Researcher: The target is a bacterial amino acid-binding ACT domain-containing protein: MKNLAIKLDNKPGALAEMGEVLGNAGVSLEGGGVFVHNNIGVANFLVEDAEKGKKALESYGVEVFAVNEVLIQKLNQEVPGQLGKICRLMEKNNINIITQYSDHDNQLILVVDDYEKGKIVSENWSRGIY

The starting antibody Fv, numbered sequentially along each chain, is: VH: QVQLVQSGAEVKKPGASVKVSCKASGYTSLIYTINWVRQAPRQGLEWMGMIGFLQGTTRYAQKFKDRVTMTRDTSTSTVYMELSSLRSEDTAVYYCARMDFNGMPYMLEYWGQGTLVTVSS VL: DIVMTQTPLSLSVTPGQPASISCRSSESAQDEDGINELYWYLHKPGQPPQLLIYLASNRDSGVPDRFSGSGSGTDFTLKISRVEAEDVGVYYCMQLEPYLLTFGGGTKVEIK

The two are predicted to dock like this:
């Protein structure tokens, strides 16, 4: 699982076309979202085969910003404030969170600037060591 | 069967523009690009750019980006390539070619018959 | 910009003899999965270009088995085991890259 970061035109049909190109390539979207910033659609999606998705999009003429590693962990959904807690742990380890969303299994997905440090924090979180 | 039928030959003067059409038929998918490739006399094949049929997403080769415009009309299944500020070196056969997006491989398998554009004084 | 260099620029071949065409690219044709995005076309006068080989080594449907492609990365070869009269034309390699396509300069094949 990796994050696919995509530039979309801010107009009707852009997201549909992106989804059709990826779907035809056999690339399933496992979580993510699209947000408009400065009149540009900024899409981030969790995919299993990000290189296949990137190739399909770029060959079609859709710009891909990045393919990113992801941190995957569960939050205790019965306890408020869990997102704030794990994000504070990232800050205490001097890790910047670039992108955050959930997948279809209610897992928290993070893209960070320091993947190797972030991986340690994520693993400790999952073991309850924090 | 997939077919691409292009508009007929054209003769133009330097400084004019030309607009070549490429009409698609026999398709079941609308997820494709039309790529334009030209060949000048005694020259090789040269890619000019592409257009996605559904949304009109375009990418132009750097050499042509200031002079080429590609458009499409979804109601007639037709793509257009317009080249402006014509020079004698733009004399060429212009081809449209389709790249399908039904999964890999991505390739130019279906070609139009070509359109001769002659630019002369 | 990608530069694709074909050698030789022309071949004059006795019918039934082999021919070999080289294509070299300034940048690797391999994608992130190691797949070579390299294609071979034959352009005969009065016809549109015809796809012969896709992904470096796969023959397109209906292409005779006397055509074969090989190579990886930046160096590729098209071979014709026995040249026939219908094989006359200009052969082009083409590389698929993000947002663009690049053709080689072409190799003219003629019959002696």
């Amino acid at each position: 699982m990796k994050n696919l970061a995509i530039k979309l035109d801010n107009k009707p049909g852009a997201l549909a076309e992106m989804g059709e190109v990826l779907g035809n390539a056999g690339v399933s979207l496992e979580g993510g979202g699209v947000f408009v910033h400065n009149n540009i659609g900024v899409a981030n999606f969790l995919v299993e085969d990000a290189e296949k998705g990137k190739k399909a999009l770029e060959s079609y003429g859709v710009e891909v910003f990045a393919v990113n590693e992801v941190l995957i962990q569960k939050l205790n959904q019965e306890v408020p404030g869990q997102l704030g807690k794990i994000c504070r742990l990232m800050e205490k380890n001097n890790i910047n969170i670039i992108t955050q969303y959930s997948d279809h299994d209610n897992q928290l997905i993070l893209v960070v600037d320091d993947y190797e440090k972030g991986k340690i924090v994520s693993e400790n979180w999952s073991r309850g060591i924090y | 069967q997939v077919q691409l039928v292009q508009s007929g030959a054209e003769v133009k003067k330097p400084g004019a523009s030309v607009k070549v059409s490429c009409k698609a038929s026999g398709y079941t998918s609308l997820i494709y690009t039309i790529n334009w490739v030209r060949q000048a006399p005694r020259q090789g094949l040269e890619w000019m750019g592409m257009i996605g049929f559904l949304q009109g997403t375009t990418r132009y080769a750097q050499k042509f980006k200031d002079r080429v415009t590609m458009t499409r009309d979804t109601s007639t299944s037709t793509v257009y390539m317009e080249l402006s500020s014509l020079r004698s070196e733009d004399t060429a056969v212009y081809y449209c070619a389709r790249m399908d997006f039904n999964g890999m491989p991505y390739m130019l398998e279906y070609w139009g018959q070509g359109t001769l554009v002659t630019v002369s004084s | 910009d990608i530069v694709m260099t074909q050698t030789p620029l022309s071949l004059s071949v006795t019918p039934g003899q082999p021919a070999s065409i080289s294509c070299r690219s300034s940048e690797s044709a391999q994608d992130e999965d190691g797949i070579n995005e390299l294609y071979w076309y034959l352009h005969k006068p009065g016809q549109p270009p015809q796809l012969l080989i896709y992904l470096a080594s796969n023959r397109d449907s209906g292409v005779p088995d006397r055509f074969s492609g090989s190579g990886s990365g930046t160096d590729f070869t098209l071979k014709i085991s026995r040249v026939e009269a219908e094989d006359v034309g200009v052969y082009y390699c083409m590389q698929l890259e993000p947002y663009l396509l690049t053709f080689g300069g072409g190799t003219k094949v003629e019959i002696k």

Modeller: Every structure and outcome here is a computed prediction, not a laboratory measurement.

Researcher: Does the binder attach better after heavy Y106E?

Modeller: No, it is predicted to attach far less well. In CDR-H3, Y106 rests against target K55, A56 and S59, while the glutamate mutant has no reliable modelled placement. A charged side chain seems a poor substitute for the ring, even near a lysine.

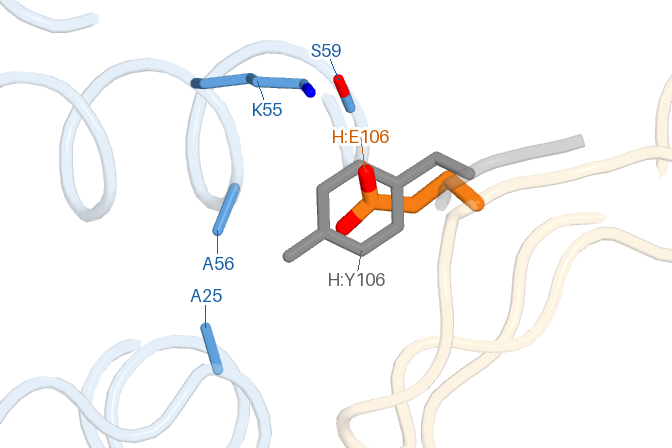
Heavy Y106E, old side chain gray and new orange, with target A25, K55, A56 and S59 in blue. The close-ups each come from a single predicted structure, whose polar contacts are dashed; a bond that most other predictions lack is treated as absent in the text.

Researcher: What would you expect heavy Y106M to do to binding strength?

Modeller: Probably weaken it greatly. The predicted complex is too uncertain to show new contacts. Methionine is hydrophobic but flexible, so the target helix may need tyrosine's broad, flat face.

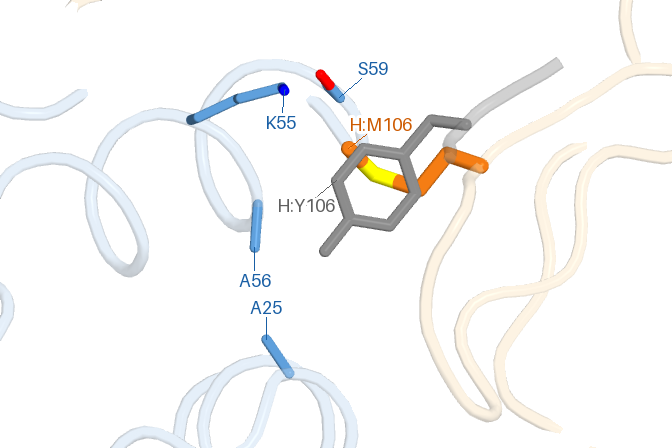
Heavy Y106M with target A25, K55, A56 and S59.

Researcher: Could heavy F101L cost the binder some grip?

Modeller: Yes, the predicted grip loosens sharply. F101, also in CDR-H3, lies against target S59 and Y60, and its backbone hydrogen-bonds to target N24. Leucine yields no trustworthy arrangement, suggesting that a smaller hydrophobic group cannot fill the ring's place.

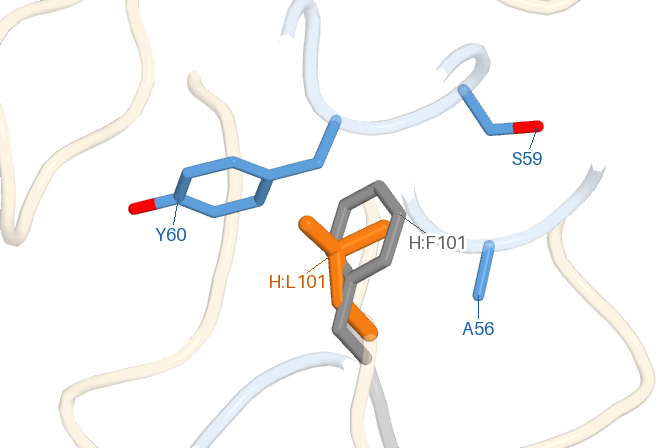
Heavy F101L, overlaid on the parent's pose, with target A56, S59 and Y60.

Researcher: Does light D33N improve attachment?

Modeller: No, modelled attachment is weaker. D33 in CDR-L1 sits near the like charge of target D49, whereas asparagine only grazes target K52. Removing a repulsion ought to help, so these contacts don't explain the loss.

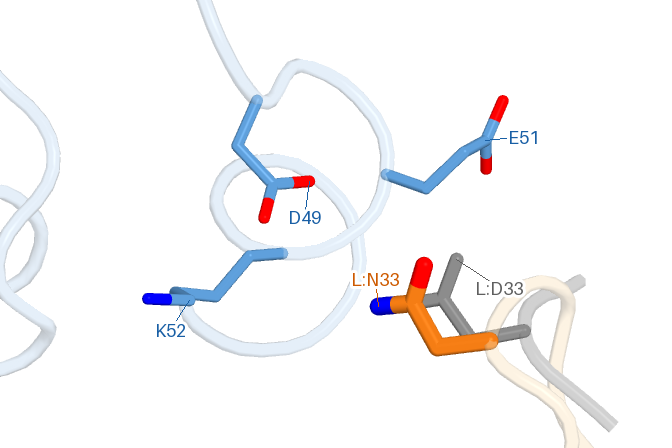
Light D33N with target D49, E51 and K52.

Researcher: How should heavy F101W affect binding, if at all?

Modeller: It is expected to weaken it greatly. This mutant has no dependable predicted placement. Tryptophan is still aromatic, but may be too bulky for the space phenylalanine occupies beside target S59 and Y60.

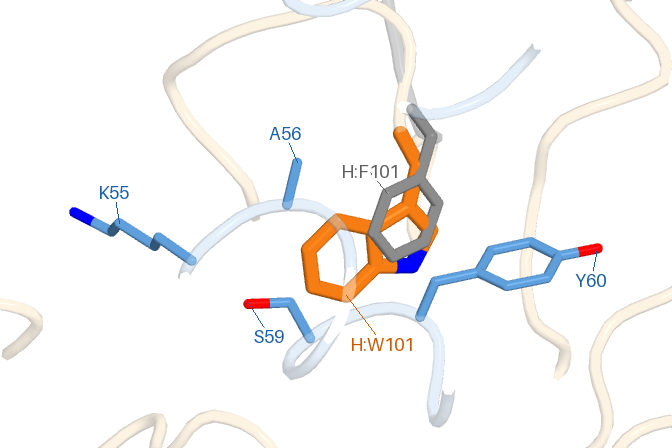
Heavy F101W, overlaid on the parent's pose, with target K55, A56, S59 and Y60.

Researcher: Might heavy Y106P loosen the grip?

Modeller: Yes, the computed grip is far looser, and how the binder sits is unclear. Proline removes the ring that covers target K55, A56 and S59, and may also distort the loop's backbone.

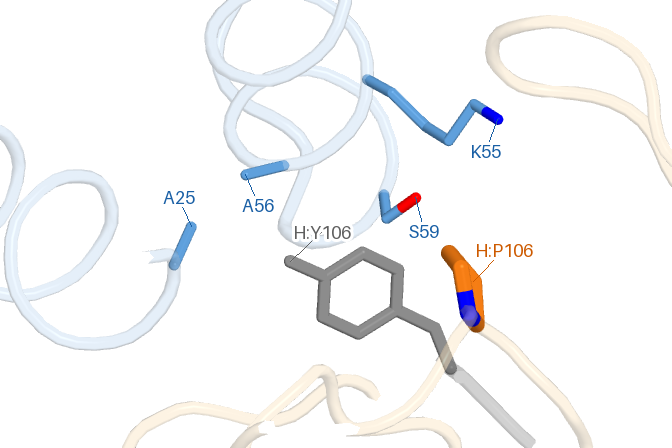
Heavy Y106P with target A25, K55, A56 and S59.

Researcher: Is attachment better with heavy N102Y?

Modeller: No, it is predicted to be worse. Both asparagine and tyrosine merely brush target N24 from CDR-H3. The added bulk finds no new partner, though the contacts leave the decline unexplained.

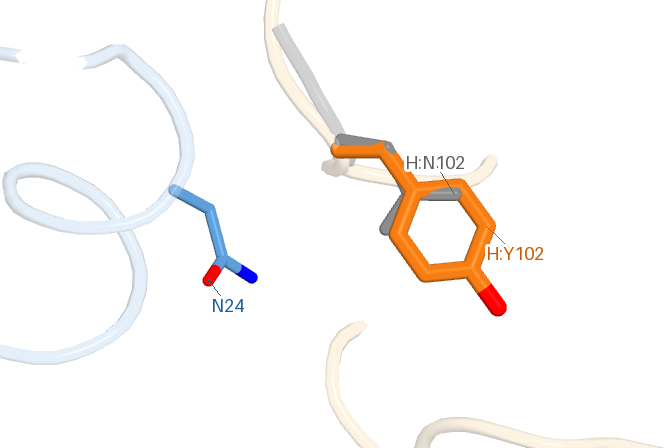
Heavy N102Y with target N24.

Researcher: What do you expect from light L96V?

Modeller: Probably weaker binding. L96 in CDR-L3 just reaches target S59, while the shorter valine has no consistent contact in the prediction. That lost reach may matter, even though heavy Q55 gains a hydrogen bond to the target P12 backbone.

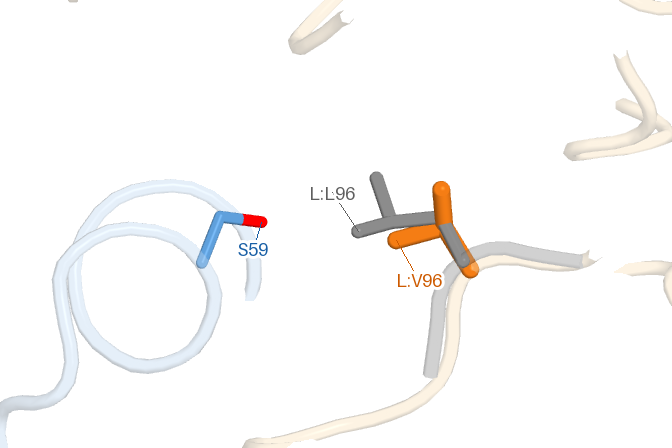
Light L96V with target S59.

Researcher: Could the heavy R59N swap reduce the grip?

Modeller: Yes, the modelled grip loosens. R59 in CDR-H2 lies against target G61 and hydrogen-bonds to its backbone. Asparagine hardly reaches it, presumably being too short. Light Y99 also shifts, meeting target V62 and trading its bond to the V64 backbone for bonds to those of V62 and E63.

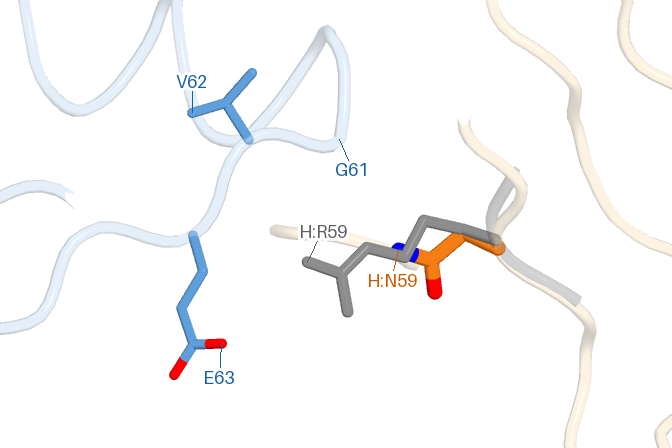
Heavy R59N with target G61, V62 and E63.

Researcher: Does the heavy G52T mutant attach better?

Modeller: Yes, it is predicted to, and it becomes the parent sequence. Glycine in CDR-H2 scarcely meets target Y60, but threonine settles against it, plausibly filling a gap. Heavy Q55 gains contact with target K11 and hydrogen bonds to the P12 and G13 backbones, while heavy G103 loses its backbone bond to target N24.

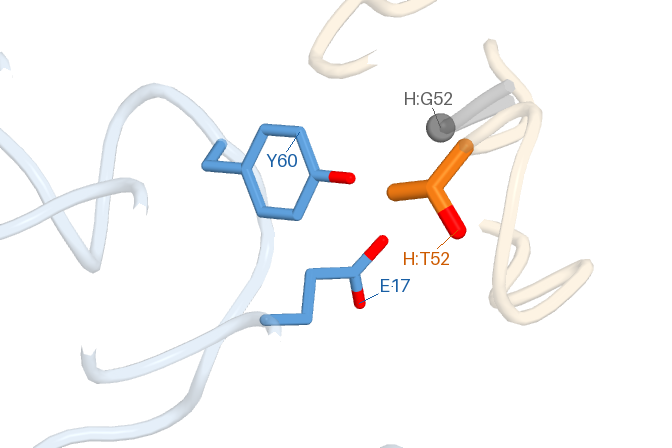
Heavy G52T with target E17 and Y60.

Researcher: What should light E37W do to binding on that parent sequence?

Modeller: It is expected to strengthen it, so the swap is kept. Glutamate in CDR-L1 forms a salt bridge with target K55. Tryptophan gives that up but stays against the lysine, perhaps covering its hydrocarbon stem better.

Light L96 now nestles against target K55 and S59, with a backbone hydrogen bond to K55. The gains apparently outweigh heavy M104 leaving target K52 and K55, and heavy Q55 losing its bond to target G13.

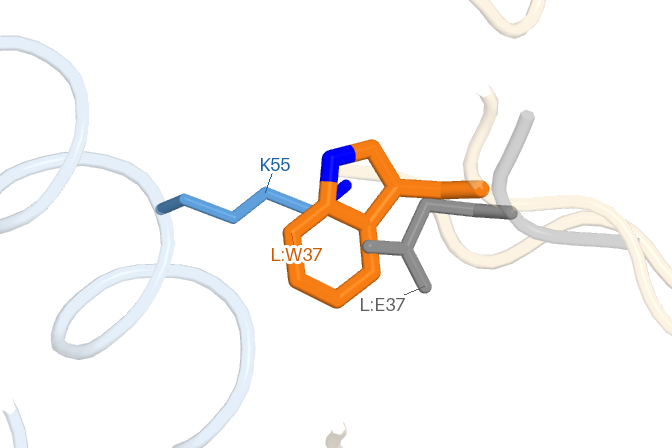
Light E37W with target K55.

Researcher: Could heavy I31T cost any grip?

Modeller: No, the predicted grip stays about the same. Isoleucine in CDR-H1 leans on target E20 and Y60, while threonine hydrogen-bonds to target N24 instead. The trade looks even, and the parent sequence keeps isoleucine.

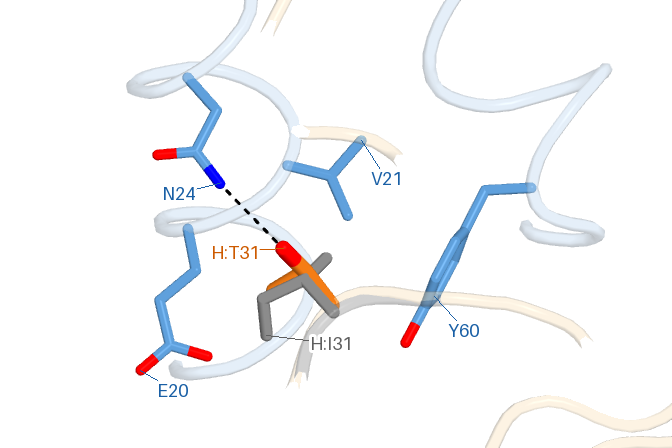
Heavy I31T with target E20, V21, N24 and Y60.

Researcher: Does heavy Q55G make the binder attach better?

Modeller: No, modelled attachment is about as before, so glutamine stays. From CDR-H2, it hydrogen-bonds to target K11 and P12 and touches G13 and E17. Glycine bonds to target K11 and E17 through its backbone, which may make the side chain dispensable.

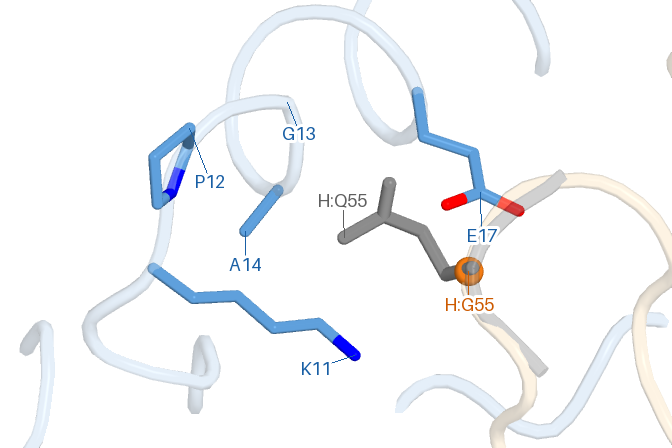
Heavy Q55G with target K11, P12, G13, A14 and E17.

Researcher: How would you expect light P98G to change binding?

Modeller: It is predicted to strengthen it, and joins the parent sequence. Proline in CDR-L3 presses on target E58, while glycine only skims K55, E58 and S59. Heavy Y106 picks up packing against target S59 as light L96 loses it. Light Y99 gives up packing and a hydrogen bond with target E58, though their backbones stay bonded. A more flexible loop might seat better, but the contacts offer no clear explanation.

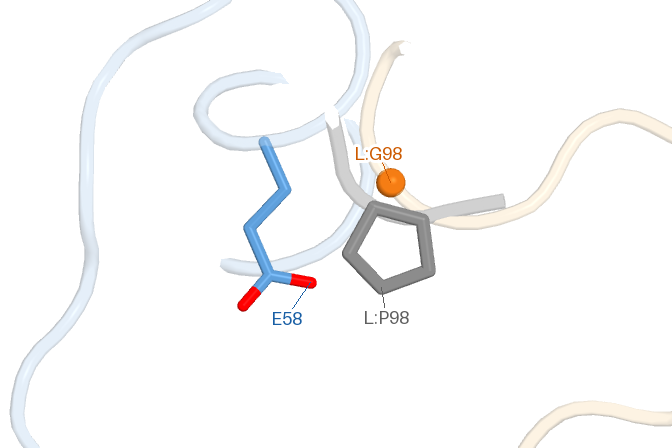
Light P98G with target E58.

Researcher: Might light L96Y weaken the grip?

Modeller: Yes, the computed grip loosens. Leucine lies against target K55 and bonds to it through its own backbone. Tyrosine instead meets target S59 and hydrogen-bonds to that residue's backbone, which seems poor compensation for leaving the lysine.

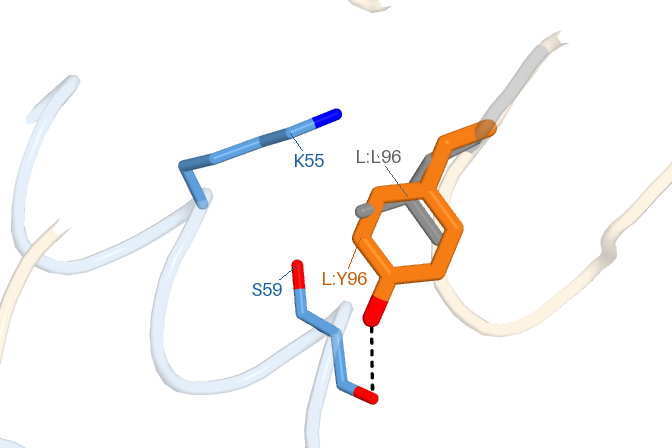
Light L96Y with target K55 and S59.

Researcher: Is the binder better attached after heavy F101Q?

Modeller: No, predicted attachment is far worse. Glutamine keeps the backbone bond to target N24 and contact with Y60, and hydrogen-bonds to S59 in place of packing there. Light L96 also loses its hold on target K55. A polar bond apparently cannot replace the phenyl ring's fit.

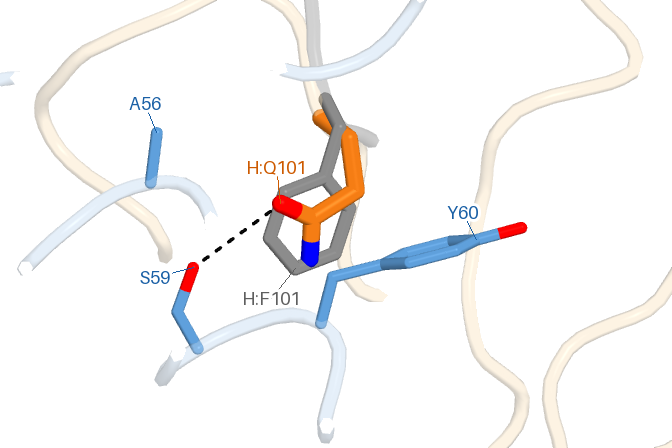
Heavy F101Q with target A56, S59 and Y60.

Researcher: Which design is best overall?

Modeller: The one combining heavy G52T with light E37W/P98G. It is predicted to bind far better than the start, with a confidently modelled interface: VH: QVQLVQSGAEVKKPGASVKVSCKASGYTSLIYTINWVRQAPRQGLEWMGMITFLQGTTRYAQKFKDRVTMTRDTSTSTVYMELSSLRSEDTAVYYCARMDFNGMPYMLEYWGQGTLVTVSS VL: DIVMTQTPLSLSVTPGQPASISCRSSESAQDEDGINWLYWYLHKPGQPPQLLIYLASNRDSGVPDRFSGSGSGTDFTLKISRVEAEDVGVYYCMQLEGYLLTFGGGTKVEIK

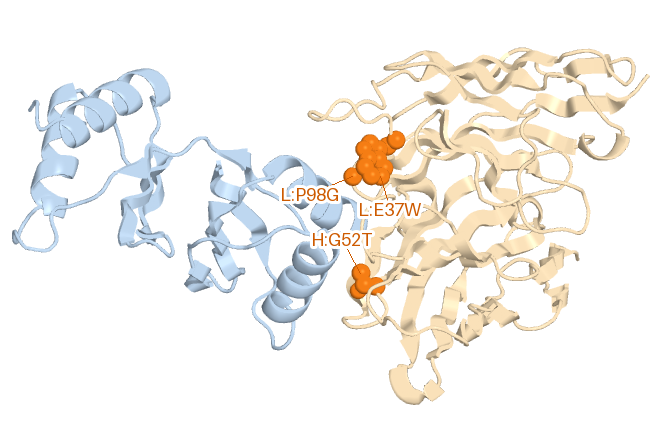
The whole final complex, target pale blue and binder pale orange, with side chains that differ from the start as orange spheres.

Researcher: What does this target want from a binder?

Modeller: The predictions favor close packing along the target helix from K55 to Y60. Above all, they favor phenylalanine at heavy 101 and tyrosine at heavy 106, where every swap tried fares far worse. Around target Y60, they prefer threonine to glycine at heavy 52. Around target K55, they prefer tryptophan at light 37 to a salt bridge, and leucine at light 96 to either valine or tyrosine. They also favor flexible glycine at light 98 and a long arginine at heavy 59 reaching target G61. Heavy 31 and 55 tolerate the smaller residues tried.

The predictions argue against replacing either of those CDR-H3 rings, putting tyrosine at heavy 102, or neutralizing light D33 with asparagine merely because a like charge is nearby.